The target is a TfoX C-terminal domain-containing protein from Sphaerotilaceae, and the sequence used may be just one domain of it. The binder is a nanobody (VHH), numbered sequentially along its chain rather than by an antibody scheme.

Target sequence: MHSDVVSAGWQGLGPRSREQLAAIGIDTPDRLRSCDAFDAYARIKARWPGASRNLVYALLGAQEGRDWRDIARERRTEVLLRLDAMGLAPR

Starting nanobody: QVQLQESGGGLVQPGGSLRLSCAASGSISSIDSIGWYRQAPGKQREPVAISAPGGRTLYAEPVKGRFTISRDNAQNKVYLQMNSLKPEDTAVYYCWLYSRAELRQSWGQGTQVTVSS

Here is the predicted structure of the unmutated complex.
């Protein structure tokens, strides 16, 4: 079976990320699409300190229907500035 | 939750200046970040200038050298001095606050800045 239905709206988000998102209440594609990716990342990072900054790119990619690597290439400076302002940038 | 209200937007010619103000309804903690985002028609909201903990200021590259952020914690206000304005700066400008204690953002309702001859 193709995973198109299971993966609809979840592009670039693996099972572990989906579990973490569900744990903070983002358990449907509509909720993922409407959430603030930075807020979601901050809440996940608070519960799982090892959460990678790549999760932000993956969230944005899933929301826009784009590959997270394209997001990381095109929006890196914007994302890093926002994360720094939120106290989530690496030192 | 802190409420944010922007003021100071308006119409200005290229090369002109504007000063935006943002009033916060509650105390701004020294560990909070507060600043400005903007959104032009058809574009995503993007960061402009942020006052971060430790006296740090963060500027988006297109505004460096032209915009200056300052904050007055005693009055719970943040300001954006915008000089040498360009048509590309036309956008709705939003005040933004991130509470480290609550892990929560607050947004103002926005103020329109239009740079046009």

The site is mostly helical. One stretch of the target contributes the loop residue Asp36 along with Phe38, Asp39, Ala42, Arg43 and Ala46, and another contributes Glu78, Leu81, Arg82, Asp84, Ala85 and Met86. All structures and effects on binding described here come from computed models of the complex, not from measurement.

Each mutant is made from, and compared with, the best design so far. At first that is the starting nanobody, which the modelling cannot place reliably on the target.

L58F + L103F, in CDR2 and CDR3, is predicted to be harmful. Both leucines become larger aromatic residues, but neither parent nor mutant has a dependable binding position, so contacts cannot explain the drop.

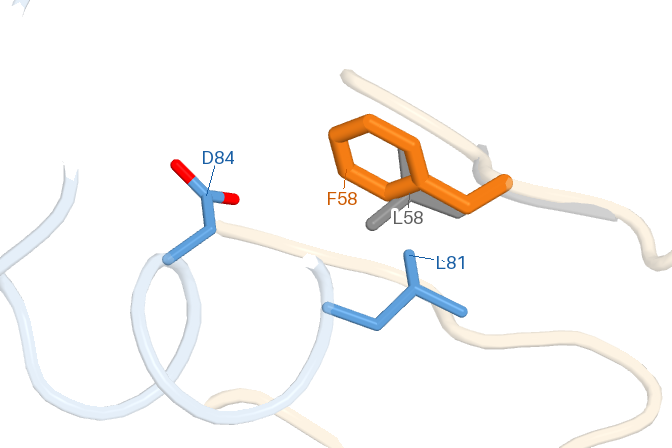
L58F near target Leu81 and Asp84, with the old binder laid onto the new pose, the old side chain gray, the new one orange and target residues blue. In every panel, a dashed line is a polar contact in that particular model; the text counts only contacts that most of the models share.

Y98W + R100G is predicted to be harmless, though no improvement. It enlarges one CDR3 ring and removes a positive charge nearby. The nanobody's placement stays uncertain, and the pair is not kept.

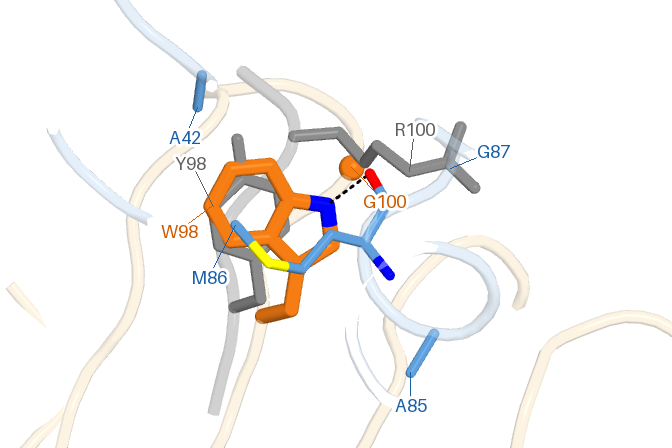
Y98W + R100G with target Ala42, Ala85, Met86 and Gly87.

The R56N mutant is expected to be a weaker binder. A long, positive CDR2 side chain becomes short and neutral, but without a trustworthy model of either complex, no particular lost contact can be blamed.

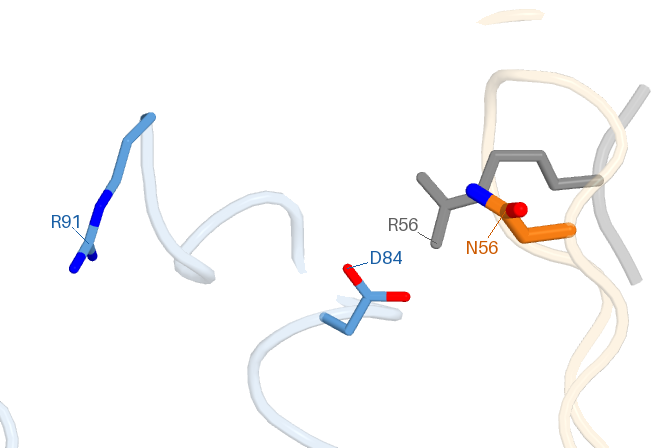
R56N with target Asp84 and Arg91.

L58R + R100L is predicted to be harmful. It adds a positive charge to CDR2 and takes one from CDR3. The binding position is still unresolved, leaving the cause open.

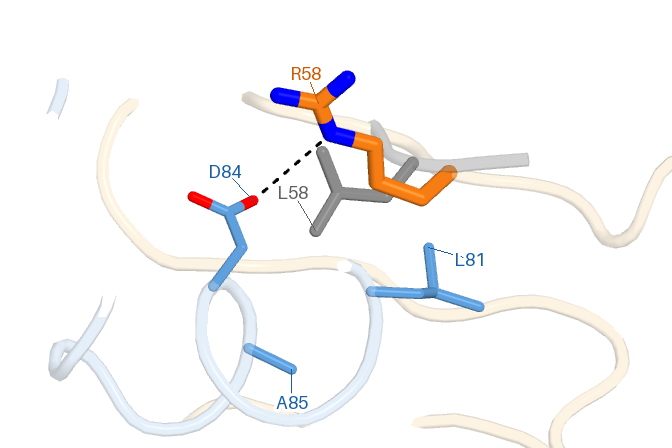
L58R with target Leu81, Asp84 and Ala85.

With I31D + L58N, the nanobody is expected to be a stronger binder, and this becomes the best design so far. It now takes up a defined position, in which Asn58 rests against target Leu81 and hydrogen-bonds to target Asp84, as suits a small amide beside a carboxylate. Asp31 in CDR1 makes no lasting contact with the target, but the replacements arrive together, so neither can take the credit alone.

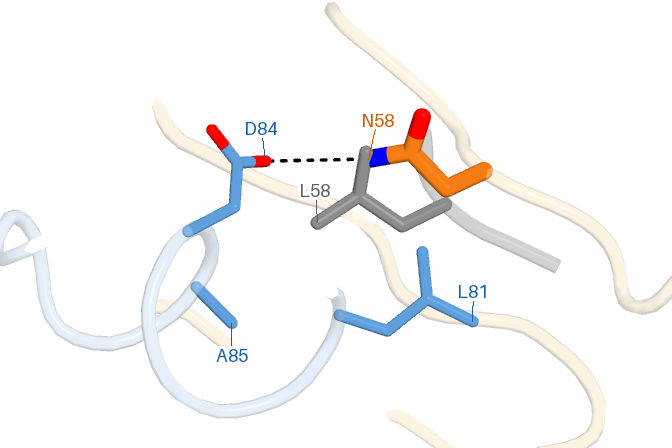
L58N with target Leu81, Asp84 and Ala85.

R56M + Y98G is predicted to be very harmful. In the parent, Arg56 forms a salt bridge with target Asp84 and Tyr98 lies against target Met86. Methionine has no charge to offer and glycine has no side chain, and the mutant loses its defined position. Either loss could be responsible.

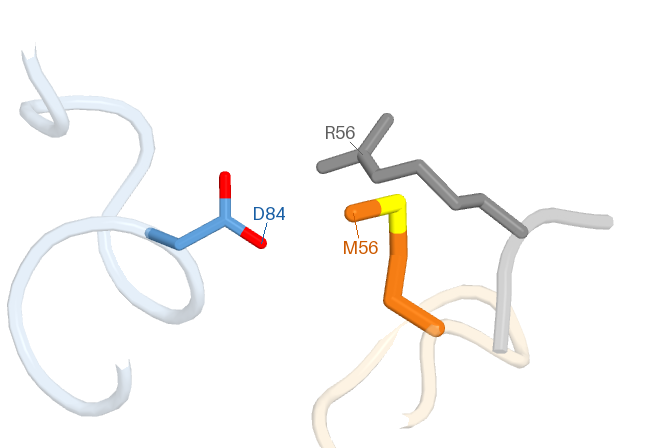
R56M with target Asp84.

N58L + S99D is predicted to be harmless but brings no gain, and is not kept. Leu58 gives up the hydrogen bond to target Asp84 and instead packs against Leu81, Asp84 and Ala85, while the binder's Trp96 loses contact with target Arg82. Position 99 in CDR3 has no consistent target contact as serine or aspartate. The gains and losses may roughly cancel.

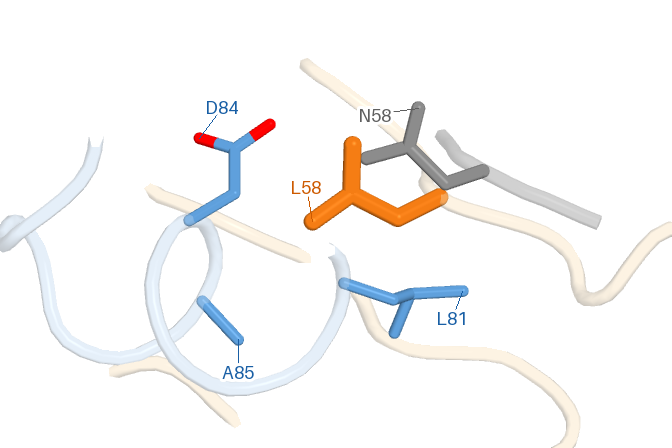
N58L with target Leu81, Asp84 and Ala85.

T57L + Y98W is predicted to be helpful and is carried forward. Position 57 in CDR2 stays clear of the target. Where Tyr98 meets only target Met86, the larger Trp98 also covers Ala42 and hydrogen-bonds to the Met86 backbone. The binder's Leu103 now packs against target Arg43, and its Gln105 gains a backbone hydrogen bond with Asp39. Meanwhile, binder Ser33, Pro47 and Asn58 lose their packing against Ala85, Glu78 and Leu81, respectively. A closer CDR3 fit plausibly explains the gain, although Trp98 is not tested alone.

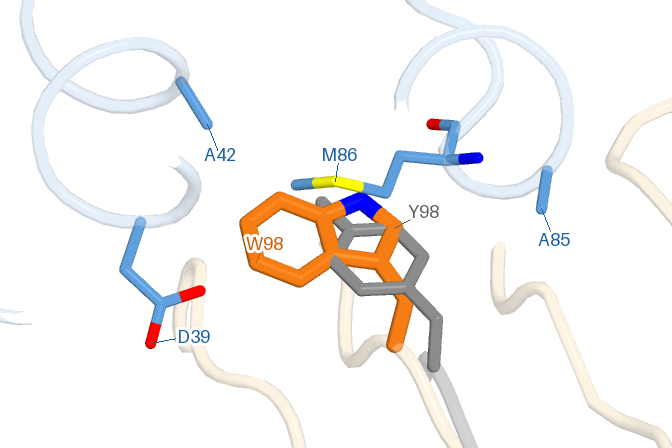
Y98W with target Asp39, Ala42, Ala85 and Met86.

W96E + L103A is expected to make a much weaker binder, and the model no longer settles on a placement. In the parent, Trp96 of CDR3 spans target Arg82, Ala85 and Met86, and Leu103 leans on Arg43. Both replacements remove nonpolar surface, and glutamate would also put a charge beside alanine and methionine. Their separate shares of the damage are unknown.

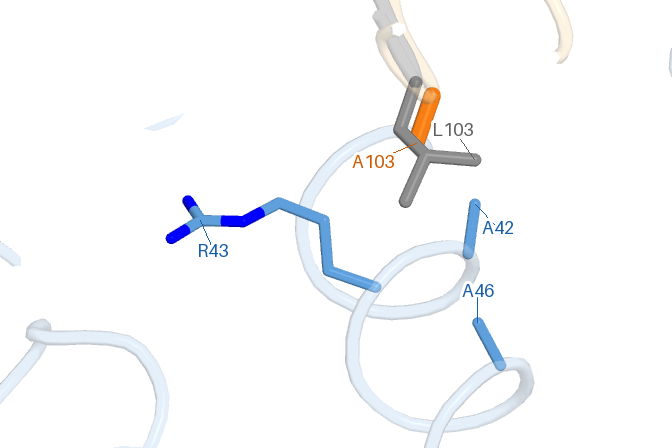
L103A with target Ala42, Arg43 and Ala46, the mutant laid onto the earlier design's pose.

N58L on its own is predicted to be harmful. Leucine trades the hydrogen bond to target Asp84 for packing against Asp84 and Ala85, and binder Pro47 and Ile50 pick up contacts with Glu78 and Leu81. However, binder Trp96 and Trp107 both come away from target Arg82, and Gln105 loses its backbone hydrogen bond with Asp39. In this background, leucine seems to shift the nanobody at the expense of the CDR3 side.

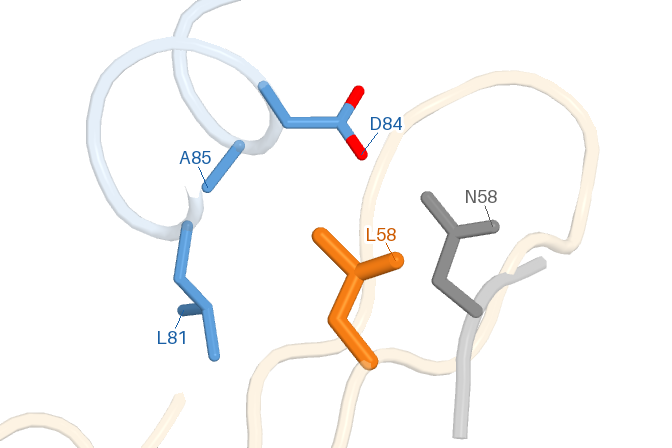
N58L with target Leu81, Asp84 and Ala85.

The R100K mutant is expected to be a stronger binder and becomes the best design so far. Arg100 only grazes target Leu88, and Lys100 keeps the positive charge with no persistent contact. The contacts do not account for this gain.

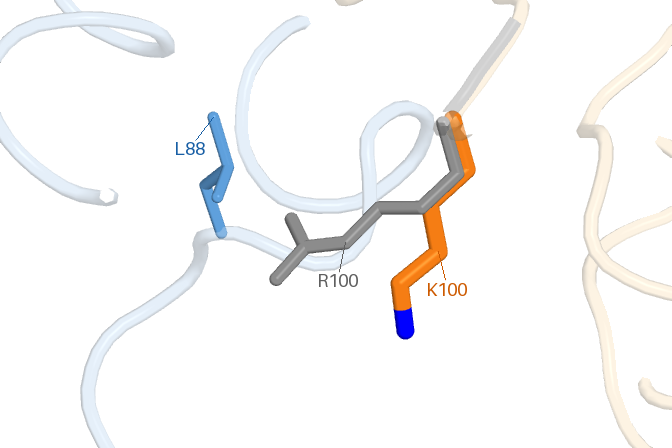
R100K with target Leu88.

N58L, now alongside Lys100, is predicted to be very harmful. Asn58 only brushes target Asp84 in this parent, whereas leucine packs against Asp84 and Ala85. Again the binder's Trp96 and Trp107 leave target Arg82, and the backbone hydrogen bond between Gln105 and target Asp39 disappears. These distant losses appear to outweigh the added local packing.

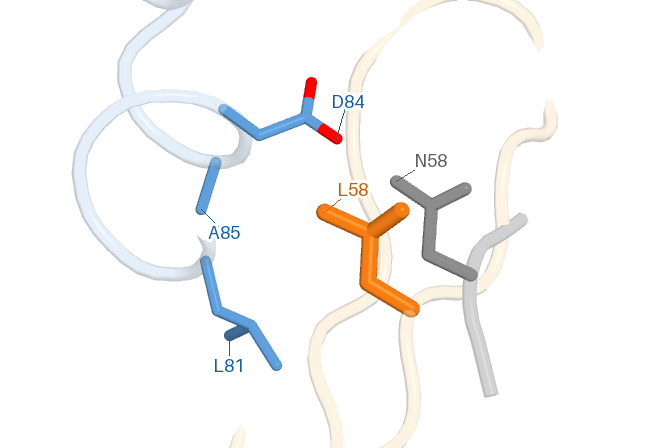
N58L with target Leu81, Asp84 and Ala85.

N58T is predicted to be helpful and is kept. The faint contact of Asn58 with target Asp84 gives way to a threonine with no regular target contact. No new interaction explains the result, though a compact side chain here may leave the rest of the interface free to seat well.

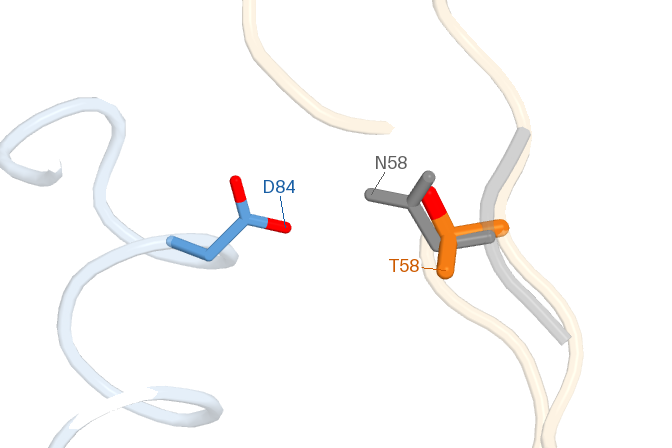
N58T with target Asp84.

The I50S mutant is expected to be a far weaker binder. Ile50 in CDR2 packs against target Ala85, which the short, polar serine hardly reaches. An alanine offers only a methyl group, so the binder probably has to supply the nonpolar bulk that closes the gap.

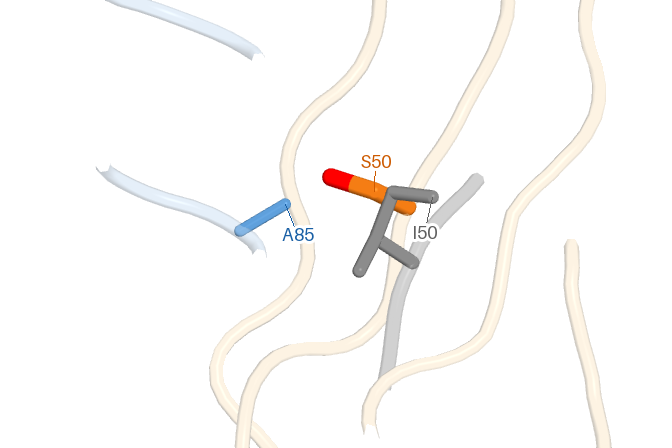
I50S with target Ala85.

R104K is predicted to be harmless, with no real benefit, and is not adopted. Arg104 in CDR3 just skims target Asp39 and Arg43, and lysine skims only Asp39. Keeping the charge at such a peripheral position seems to change little.

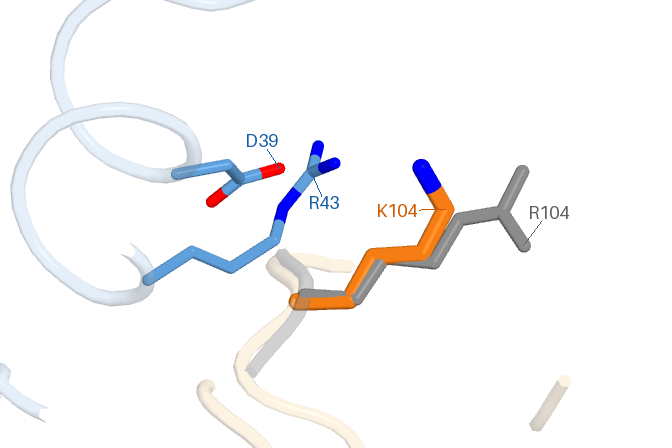
R104K with target Asp39 and Arg43.

S33Y is predicted to be very harmful. Ser33 in CDR1 hydrogen-bonds to the backbone of target Ala85, whereas the tyrosine mutant cannot be placed reliably. Tyrosine also has a hydroxyl, but at the end of a large ring that probably does not fit so close to the target's main chain.

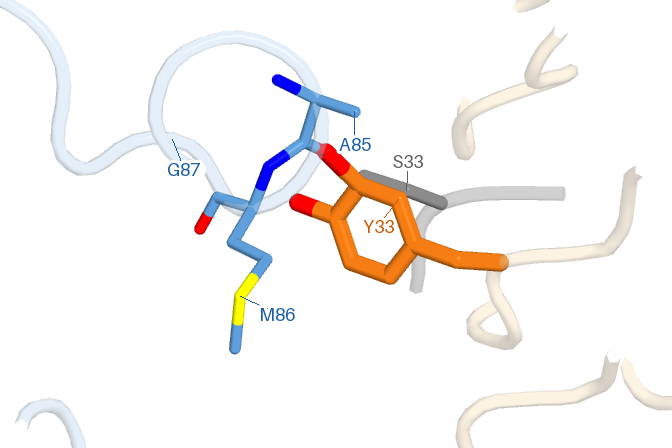
S33Y with target Ala85, Met86 and Gly87.

T58L + W98F is expected to give a stronger binder and is kept. Leu58 packs against target Asp84, which threonine does not consistently reach. Phe98 lacks the tryptophan's hydrogen bond to the Met86 backbone but still covers target Ala42 and Met86. Binder Leu103 gains packing against Ala42, and Gln105 against Met86. This time leucine comes without losses at target Arg82 or Asp39. The smaller ring may give CDR3 room to accommodate it, but the two replacements are not separated.

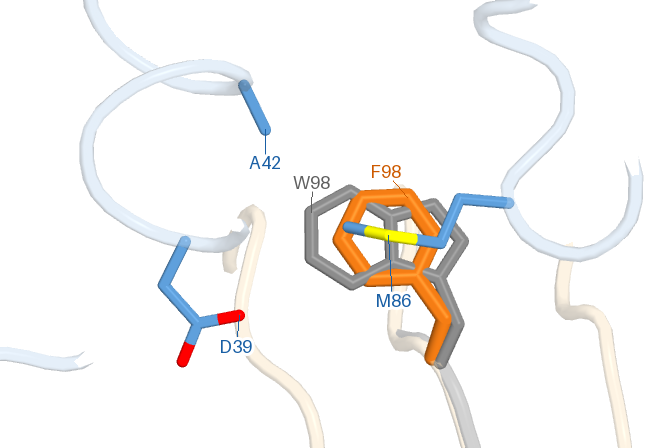
W98F with target Asp39, Ala42 and Met86.

That mutant is the best design overall, with a confidently modelled interface and far stronger predicted binding than the start. It carries I31D + T57L + Y98F + R100K, with position 58 back at its original leucine.

Final nanobody: QVQLQESGGGLVQPGGSLRLSCAASGSISSDDSIGWYRQAPGKQREPVAISAPGGRLLYAEPVKGRFTISRDNAQNKVYLQMNSLKPEDTAVYYCWLFSKAELRQSWGQGTQVTVSS

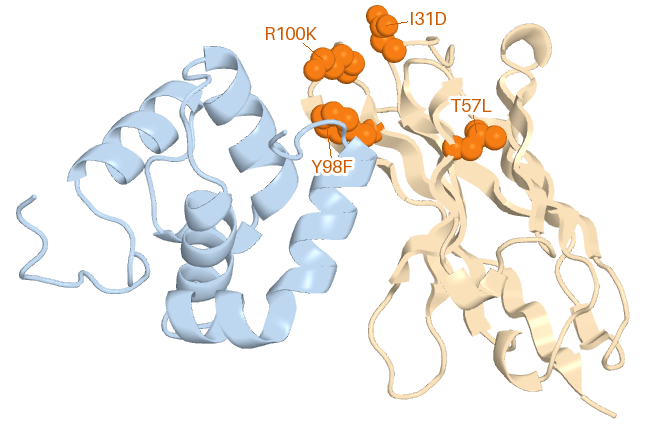
The whole final complex, with the target pale blue, the binder pale orange and the side chains that differ from the start as orange spheres.

For this target, the predictions favor a nonpolar cover over Ala42, Ala85 and Met86. The binder supplies it with Trp96, an aromatic ring at 98, Ile50 against Ala85, and Leu103 against Ala42 and Arg43. Target Arg82 is held by Trp96 and by framework Tyr37 and Trp107, with Tyr37 also hydrogen-bonding to it, while framework Pro47 rests on Leu81.

Around this core, the models favor matched polar partners: positive Arg56 for target Asp84, small Ser33 for the Ala85 backbone, and Gln105 hydrogen-bonding to Asp36, Asp39 and Arg82. The framework residues and Gln105 are never replaced, so their roles rest on modelled contacts alone. Binder position 58 depends on context: threonine is favored over asparagine and leucine is disfavored alongside Trp98, yet leucine appears with Phe98 in the best design.

The predictions argue against a bulky residue at 33, a small polar one at 50, and stripping the side chains at 56 and 98, or at 96 and 103, of their charge or bulk. They also disfavor extra local packing that pulls the binder away from target Arg82 and Asp39.